A binder to this site on the homeodomain-only protein of teleost fish must cover exposed hydrophobic side chains on a largely helical surface while accommodating the acidic and basic residues among them. Burying the first is generally favorable, whereas stripping water from a charge is costly unless a polar partner takes its place.

Target sequence: MSANGNAALGVRLTEDQVKVLEENFTKVSKHPDETTLMLIAAECGLSEEQTAVWFRMRNAQWRKAEGLPAELGSVKD

Starting antibody Fv: VH: EVQLVQSGPELKKPGASVKVSCKASGYTFTKYLLNWVRQAPGQGLEWMGWILPKNGKLTYADDFKGRFVFSLDTSVSTAYLQISSLKAEDTAVYYCERPRLRSNWGQGTLVTVSS VL: DIQVTQSPSSLSASVGDRVTITCITSTDENVLANWYQQKPGKVPKLLISGTSNLKPGVPSRFSGSGSGTDFTLTISSLQPEDVATYYCLQQKGALFTFGQGTKVEIK

The predicted pose of the binder on its target:
Amino acid sequence: MSANGNAALGVRLTEDQVKVLEENFTKVSKHPDETTLMLIAAECGLSEEQTAVWFRMRNAQWRKAEGLPAELGSVKD
Amino acid sequence: EVQLVQSGPELKKPGASVKVSCKASGYTFTKYLLNWVRQAPGQGLEWMGWILPKNGKLTYADDFKGRFVFSLDTSVSTAYLQISSLKAEDTAVYYCERPRLRSNWGQGTLVTVSS
Amino acid sequence: DIQVTQSPSSLSASVGDRVTITCITSTDENVLANWYQQKPGKVPKLLISGTSNLKPGVPSRFSGSGSGTDFTLTISSLQPEDVATYYCLQQKGALFTFGQGTKVEIK
């Protein structure tokens, strides 16, 4: 879990923002569609681009932890 | 301080229209989603839909597709709910809300529809 | 749209009791539950977001849990100021639905 700032994002996330992002990743979708991404961004006060980057990075961490190839573009829930 | 300030109570006759306003302050209006929620007297909360001030994208709950219209004026950080062809069953308190962990509620607007 | 069944519709308990309110959805995947409190004559307020995240300033006696179709709000030790109606708001993607509410009273 990334509880504090993330260099790849270029912005430090609050604990509350990380909680919202993690809930969506673990309980809703690892690959949110455009509308879901917009809603998550609007709940966090982030741009859609920042939110998409977070999900890409979080997916890479998840794939590594699961032993999946790093180049797998996306894994559907 | 984040505030959502709604317009005052309305008394209307059936068949009329009403427009409820929700003015936001203390945050960047275009960064956050807004919900509209209805509560009829003595009843529970009903989610009506949301609107995204960034681009005007919106969704209505099934029961609110038709006579209920969400709109925005981002130049004054204000969201609107318009209800046309008012019916007695539209009598309720109408709330705007910024949802989730940054939740703030407007004070509610009572709309009363009676002959 | 999501169908939501919240139970019980009302309950009466003593100060200090553990109170559990449940919210069951018609869909069995990818749902988050949010919990709201509405005290008599007041606007609603968020207690718990995203199933288990307590909003800052909400007393720690409130907790949320659940997954799949079953979600719960727990008050570990009921206090007099907890007299209110509690609503779950189920969220699936862009769609939200309130439960019918649970009125909590002190006996």

All structures are computed, and the effect of each mutation is deduced from how a predictive model rates the interface, with nothing measured. Numbering is sequential along each chain. Binder residues carry the prefix VH or VL, and unprefixed residues belong to the target. Each mutant is compared with the parent sequence, meaning the best design up to that point.

VH L33Y replaces a CDR-H1 leucine that rests against L39. The mutant ranks higher and becomes the parent sequence. The tyrosine spans L39, A42 and E43, and VL F96 now meets L39 too. Engaging more of this helix may explain the gain, although that need not depend on the ring itself.

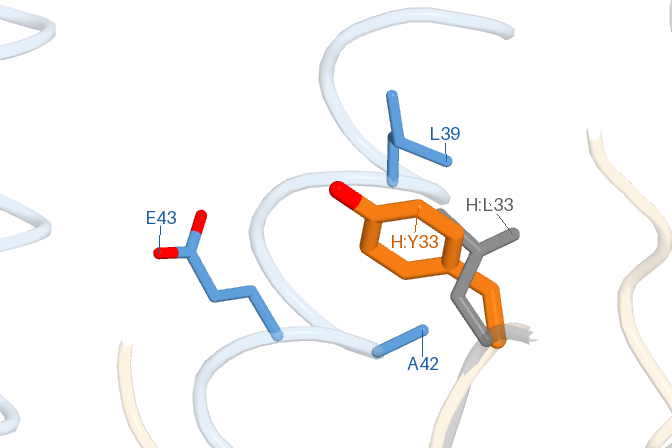
VH L33Y, with the old side chain in gray, the new one in orange and target residues L39, A42 and E43 in blue. Only one of the repeated predictions is pictured each time, with dashes for its possible hydrogen bonds; a bond that most other predictions lack is treated as absent in the text.

VH Y33V/VL G50K alters that tyrosine along with a CDR-L2 glycine whose backbone hydrogen-bonds to K27. The pair ranks far lower and is dropped. No reliable binding geometry emerges, so contacts cannot explain the loss. A lysine could crowd or repel K27, and a β-branched valine could fit poorly, but the two effects are not separated.

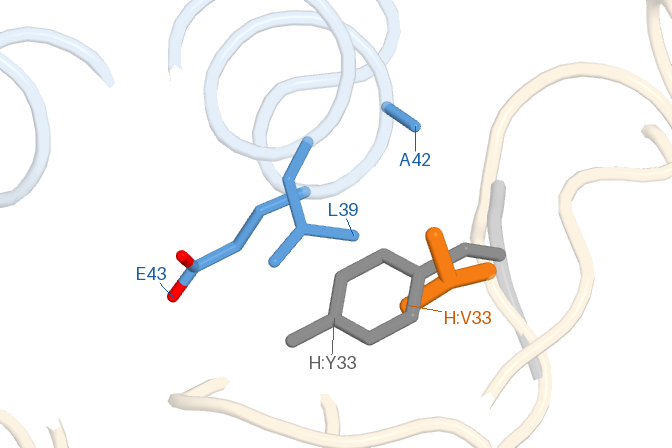
VH Y33V laid onto the pose of the parent sequence, beside L39, A42 and E43.

VH L52I/VL S52D changes a CDR-H2 leucine lying against M38 and a CDR-L2 serine that grazes K27. This mutant ranks higher, and both mutations are kept. The isoleucine covers A42 as well as M38, and the aspartate forms a salt bridge with K27. Elsewhere, VH Y33 gains a hydrogen bond to A42 between main chains, and VL A94 meets T35. Broader packing, charge pairing or both may be responsible.

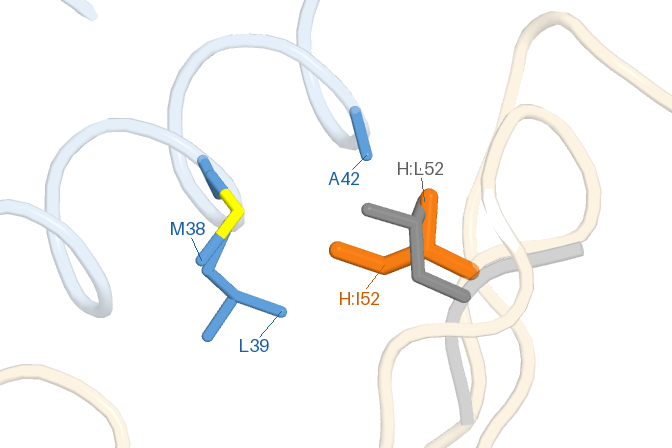
VH L52I with target residues M38, L39 and A42.

In VH L101I/VL N53S/VL Q91K, the original CDR-H3 leucine contacts D16 and V20, the CDR-L2 asparagine brushes K19 and E23, and the CDR-L3 glutamine has no consistent partner. The combination ranks higher and is carried forward. The isoleucine adds Q17, the serine hydrogen-bonds to E23, and VH R100 gains contact with V20. The lysine makes a hydrogen bond to N24 and a salt bridge with E43. Pairing this acid from a previously idle position plausibly helps, though no single mutation can be credited.

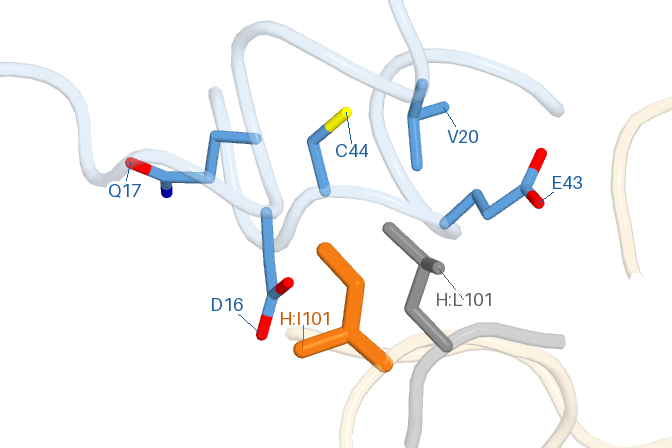
VH L101I among D16, Q17, V20, E43 and C44.

VL K55E reverses the charge of a CDR-L2 residue that makes no persistent contact with the target. It ranks higher and joins the parent sequence. The glutamate likewise has no steady partner, and VH R100 loses its packing against E43, so direct contacts do not account for the result. A longer-range electrostatic effect is one possibility.

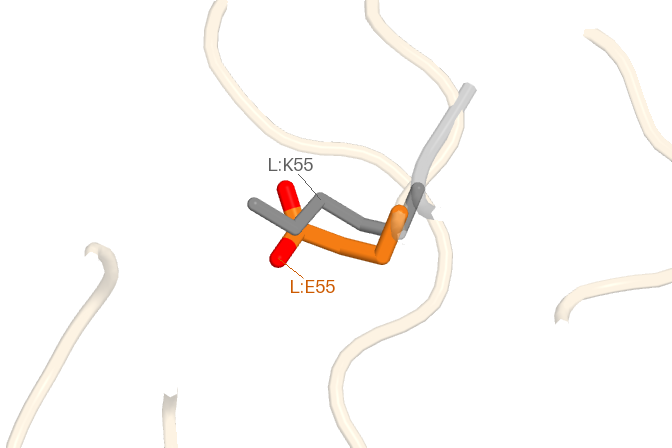
VL K55E, with no target residue near enough to be drawn.

VL A94T enlarges a CDR-L3 alanine in glancing contact with T35, T36 and L39. The ranking is essentially unchanged, and alanine stays. Threonine sits more closely against all three residues, and VH I52 reaches L39. The added packing may only repay the cost of partly burying a hydroxyl group.

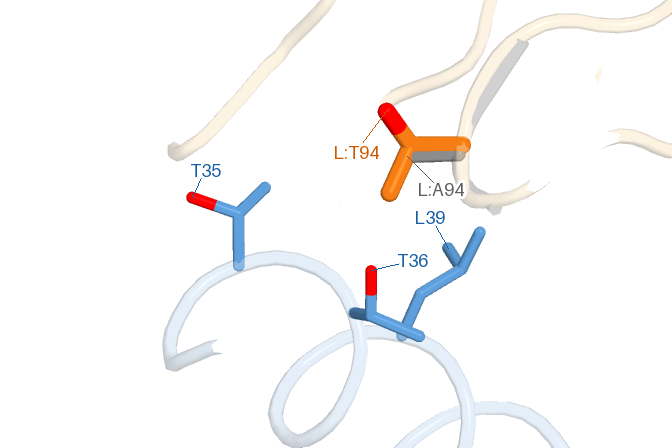
VL A94T beside T35, T36 and L39.

VL N30S/S49D/F96D replaces a CDR-L1 asparagine that skims K27 and V28, a framework serine that just reaches E23, and the CDR-L3 phenylalanine seated on L39. It ranks far lower than the parent sequence, which is retained. VL S30 keeps the same light contacts, and VL D49 pairs with K19 but lies close to the like charge of E23. VL D96 has no stable contact, while VH R100 again packs against E43. Exchanging the hydrophobic cover of L39 for a carboxylate is a likely cause, and repulsion at E23 may contribute, but neither is tested alone.

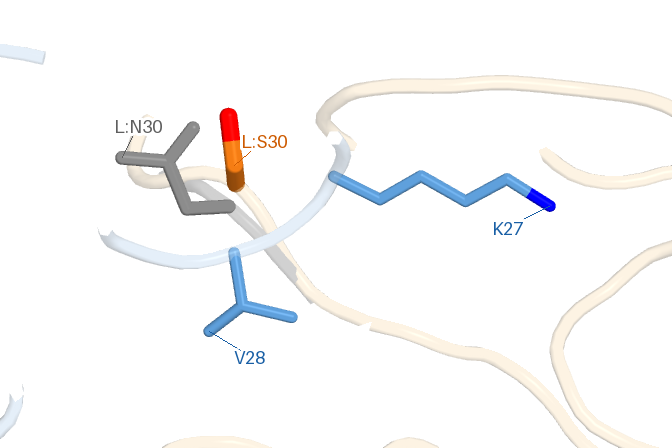
The VL N30S mutation of this mutant, near K27 and V28.

VH K31D reverses a CDR-H1 charge at the fringe of A41, A42 and G45. The mutant ranks about level and is not adopted. Aspartate makes the same marginal contacts, suggesting that charge matters little at this edge.

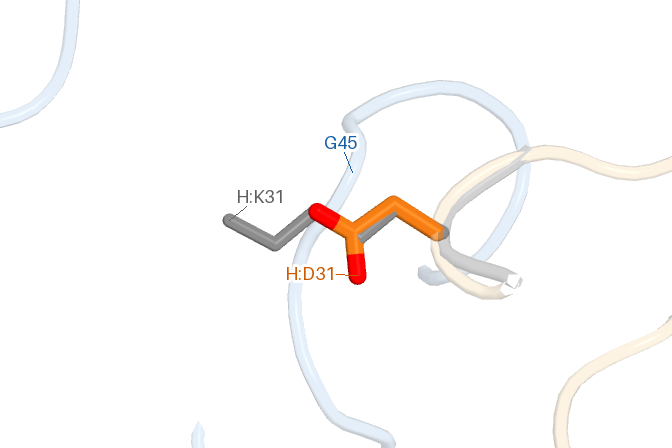
VH K31D next to G45.

VL A94N puts an amide in place of the alanine that lightly touches T35, T36 and L39. No appreciable change in rank follows, and the parent sequence stands. Asparagine lies against T35 and hydrogen-bonds to T36, a bond that may merely replace one with water.

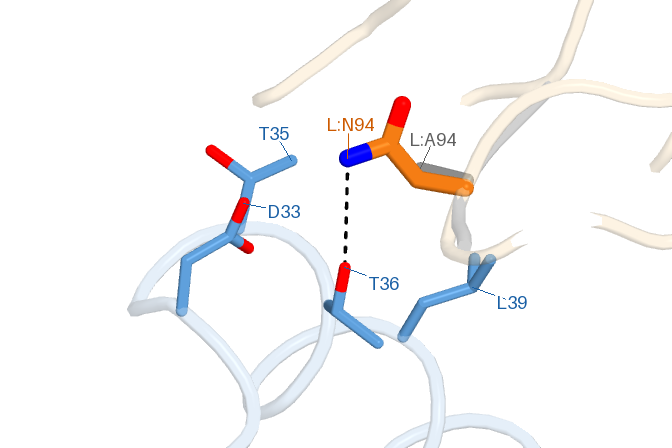
VL A94N with D33, T35, T36 and L39.

VL K92R/A94T combines threonine at that same loosely engaged position with a change to a CDR-L3 lysine lacking any regular target contact. Together they rank about the same as the parent sequence, and neither is kept. Arginine finds no partner, while threonine again settles against T35, T36 and L39, and VH I52 extends to L39. Comparison with VL A94T alone suggests that the arginine is neutral.

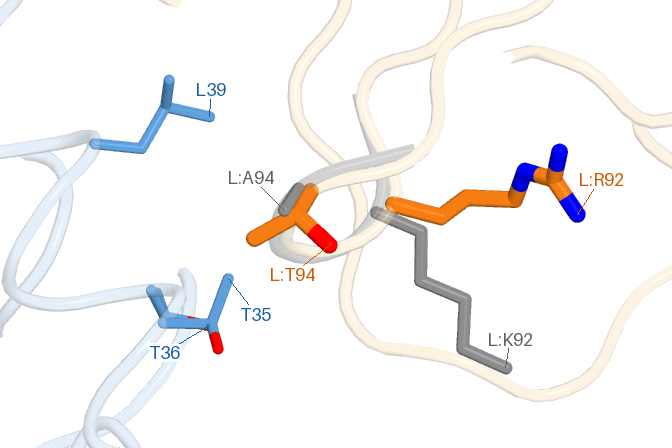
VL K92R/A94T with T35, T36 and L39.

VL N30W introduces a large aromatic side chain where asparagine grazes K27 and V28. The rank holds roughly steady, so asparagine remains. Tryptophan leans on K27, but covering a flexible lysine at the periphery is probably worth little.

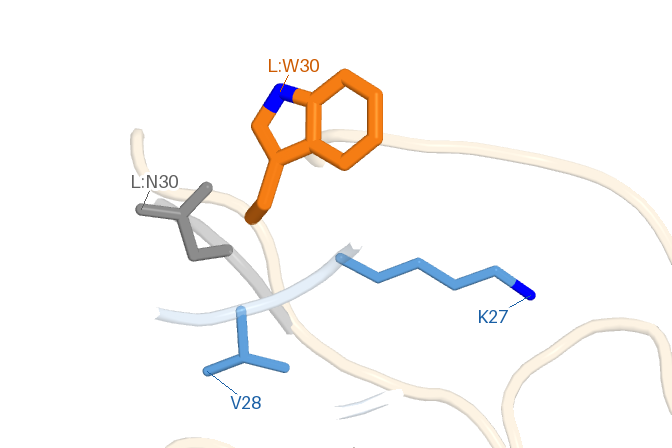
VL N30W beside K27 and V28.

VL N30S, now on its own, shortens the same asparagine at the margin of K27 and V28. It ranks on a par with the parent sequence and is set aside. Serine preserves both faint contacts. The large drop for VL N30S/S49D/F96D therefore probably arises from one or both aspartates.

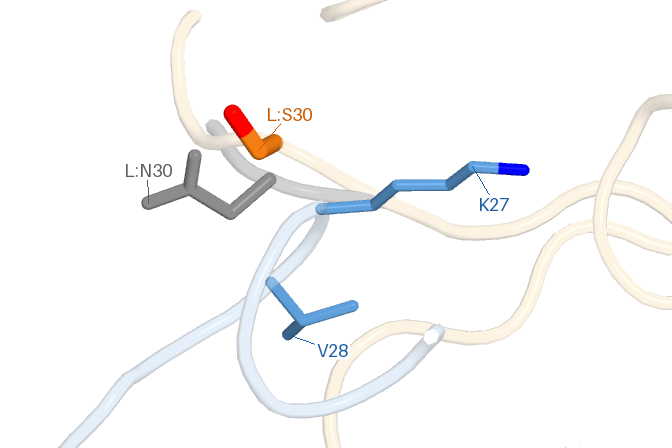
VL N30S with target residues K27 and V28.

VH K31N/VH Y33A/VL N30G changes two peripheral residues, the lysine near A41, A42 and G45 and the asparagine near K27 and V28. It also truncates the tyrosine that covers L39, A42 and E43 and bonds to the backbone of A42. This mutant ranks about equal to the parent sequence, which stays in place. The peripheral contacts remain slight, and alanine keeps both the packing and the main-chain hydrogen bond at A42.

Elsewhere, VH R100 packs against E43, VL L32 meets E23 and VL K91 recovers a hydrogen bond to N24. VL S53 loses its bond to E23, and VL D52 is no longer close to that acid. The ring thus appears dispensable in this combination, perhaps because A42 stays engaged and other contacts compensate. Loss of the ring alone is then an unlikely explanation for the VH Y33V/VL G50K result.

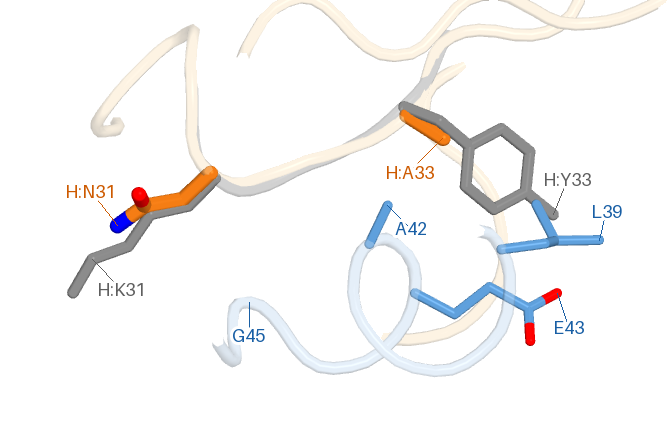
VH K31N/Y33A with L39, A42, E43 and G45.

VL G93P places a rigid residue in CDR-L3, where glycine makes slight contact with T36 and L39. It ranks neither clearly higher nor lower and is not retained. Proline rests against V28 and T36, and VH I52 picks up L39. As at VL position 94, extra packing from this part of the loop seems to add little.

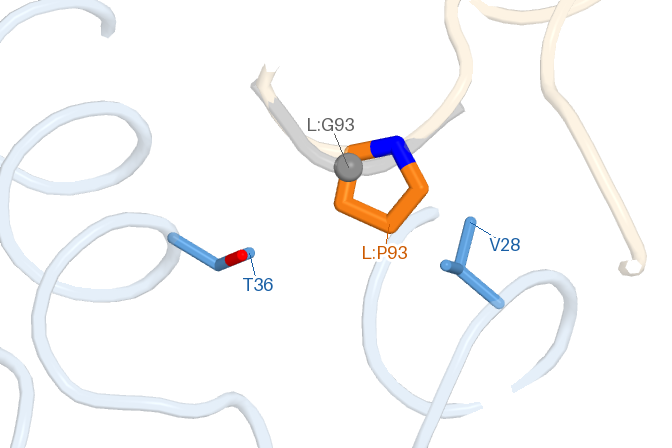
VL G93P beside V28 and T36.

VH Y32F removes the hydroxyl from a CDR-H1 tyrosine lying across E43, C44 and G45. Its rank is comparable to that of the parent sequence, and tyrosine is kept. Phenylalanine maintains all three contacts, which implies that the hydroxyl contributes little.

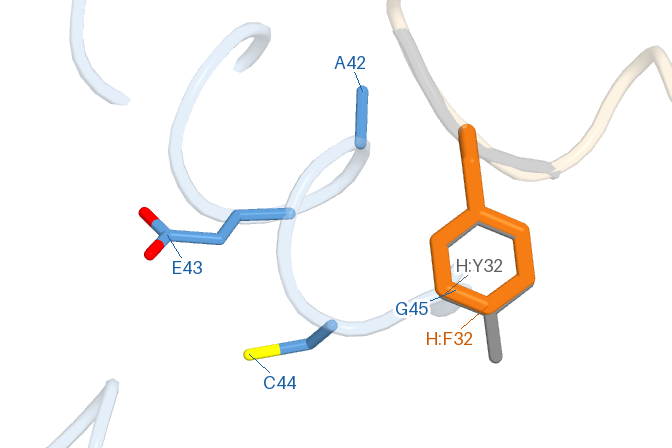
VH Y32F with A42, E43, C44 and G45.

The best design overall carries VH L33Y/L52I/L101I and VL S52D/N53S/K55E/Q91K. It ranks far higher than the starting Fv, and its interface is predicted with confidence.

Final sequence: VH: EVQLVQSGPELKKPGASVKVSCKASGYTFTKYYLNWVRQAPGQGLEWMGWIIPKNGKLTYADDFKGRFVFSLDTSVSTAYLQISSLKAEDTAVYYCERPRIRSNWGQGTLVTVSS VL: DIQVTQSPSSLSASVGDRVTITCITSTDENVLANWYQQKPGKVPKLLISGTDSLEPGVPSRFSGSGSGTDFTLTISSLQPEDVATYYCLQKKGALFTFGQGTKVEIK

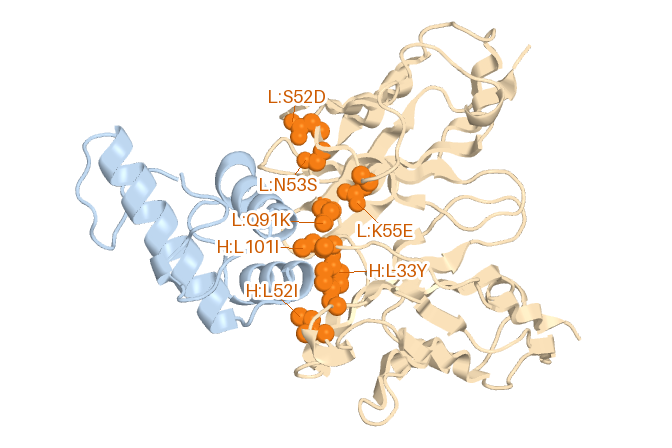
The final complex, with the target in pale blue, the binder in pale orange and side chains that differ from the start as orange spheres.

The predictions favor a binder that gives hydrophobic cover to the stretch from T35 to G45. Aromatic VH W50 and VL F96 lie on L39, VH I52 covers M38 and A42, VH K57 adds packing at M38, and either tyrosine or phenylalanine serves at VH position 32. At VH position 33, tyrosine is preferred to leucine, though contact with A42 may matter more than size. Aliphatic VH I101 and VL L32 extend the cover to V20 and V28, respectively.

Around this packing, the favored design pairs the target's charges: basic VH R100 with E23 and E43, basic VL K91 with E43, and acidic VL D52 with K27. VL S53 hydrogen-bonds to E23, and glutamate is preferred to lysine at VL position 55 despite lacking a steady contact. VH position 31 and VL positions 30 and 92 to 94 tolerate the substitutions tried without predicted benefit. The changes to avoid, each seen only in combination, are an acid in place of VL F96 or beside E23 at VL position 49, lysine in place of VL G50 next to K27, and valine at VH position 33.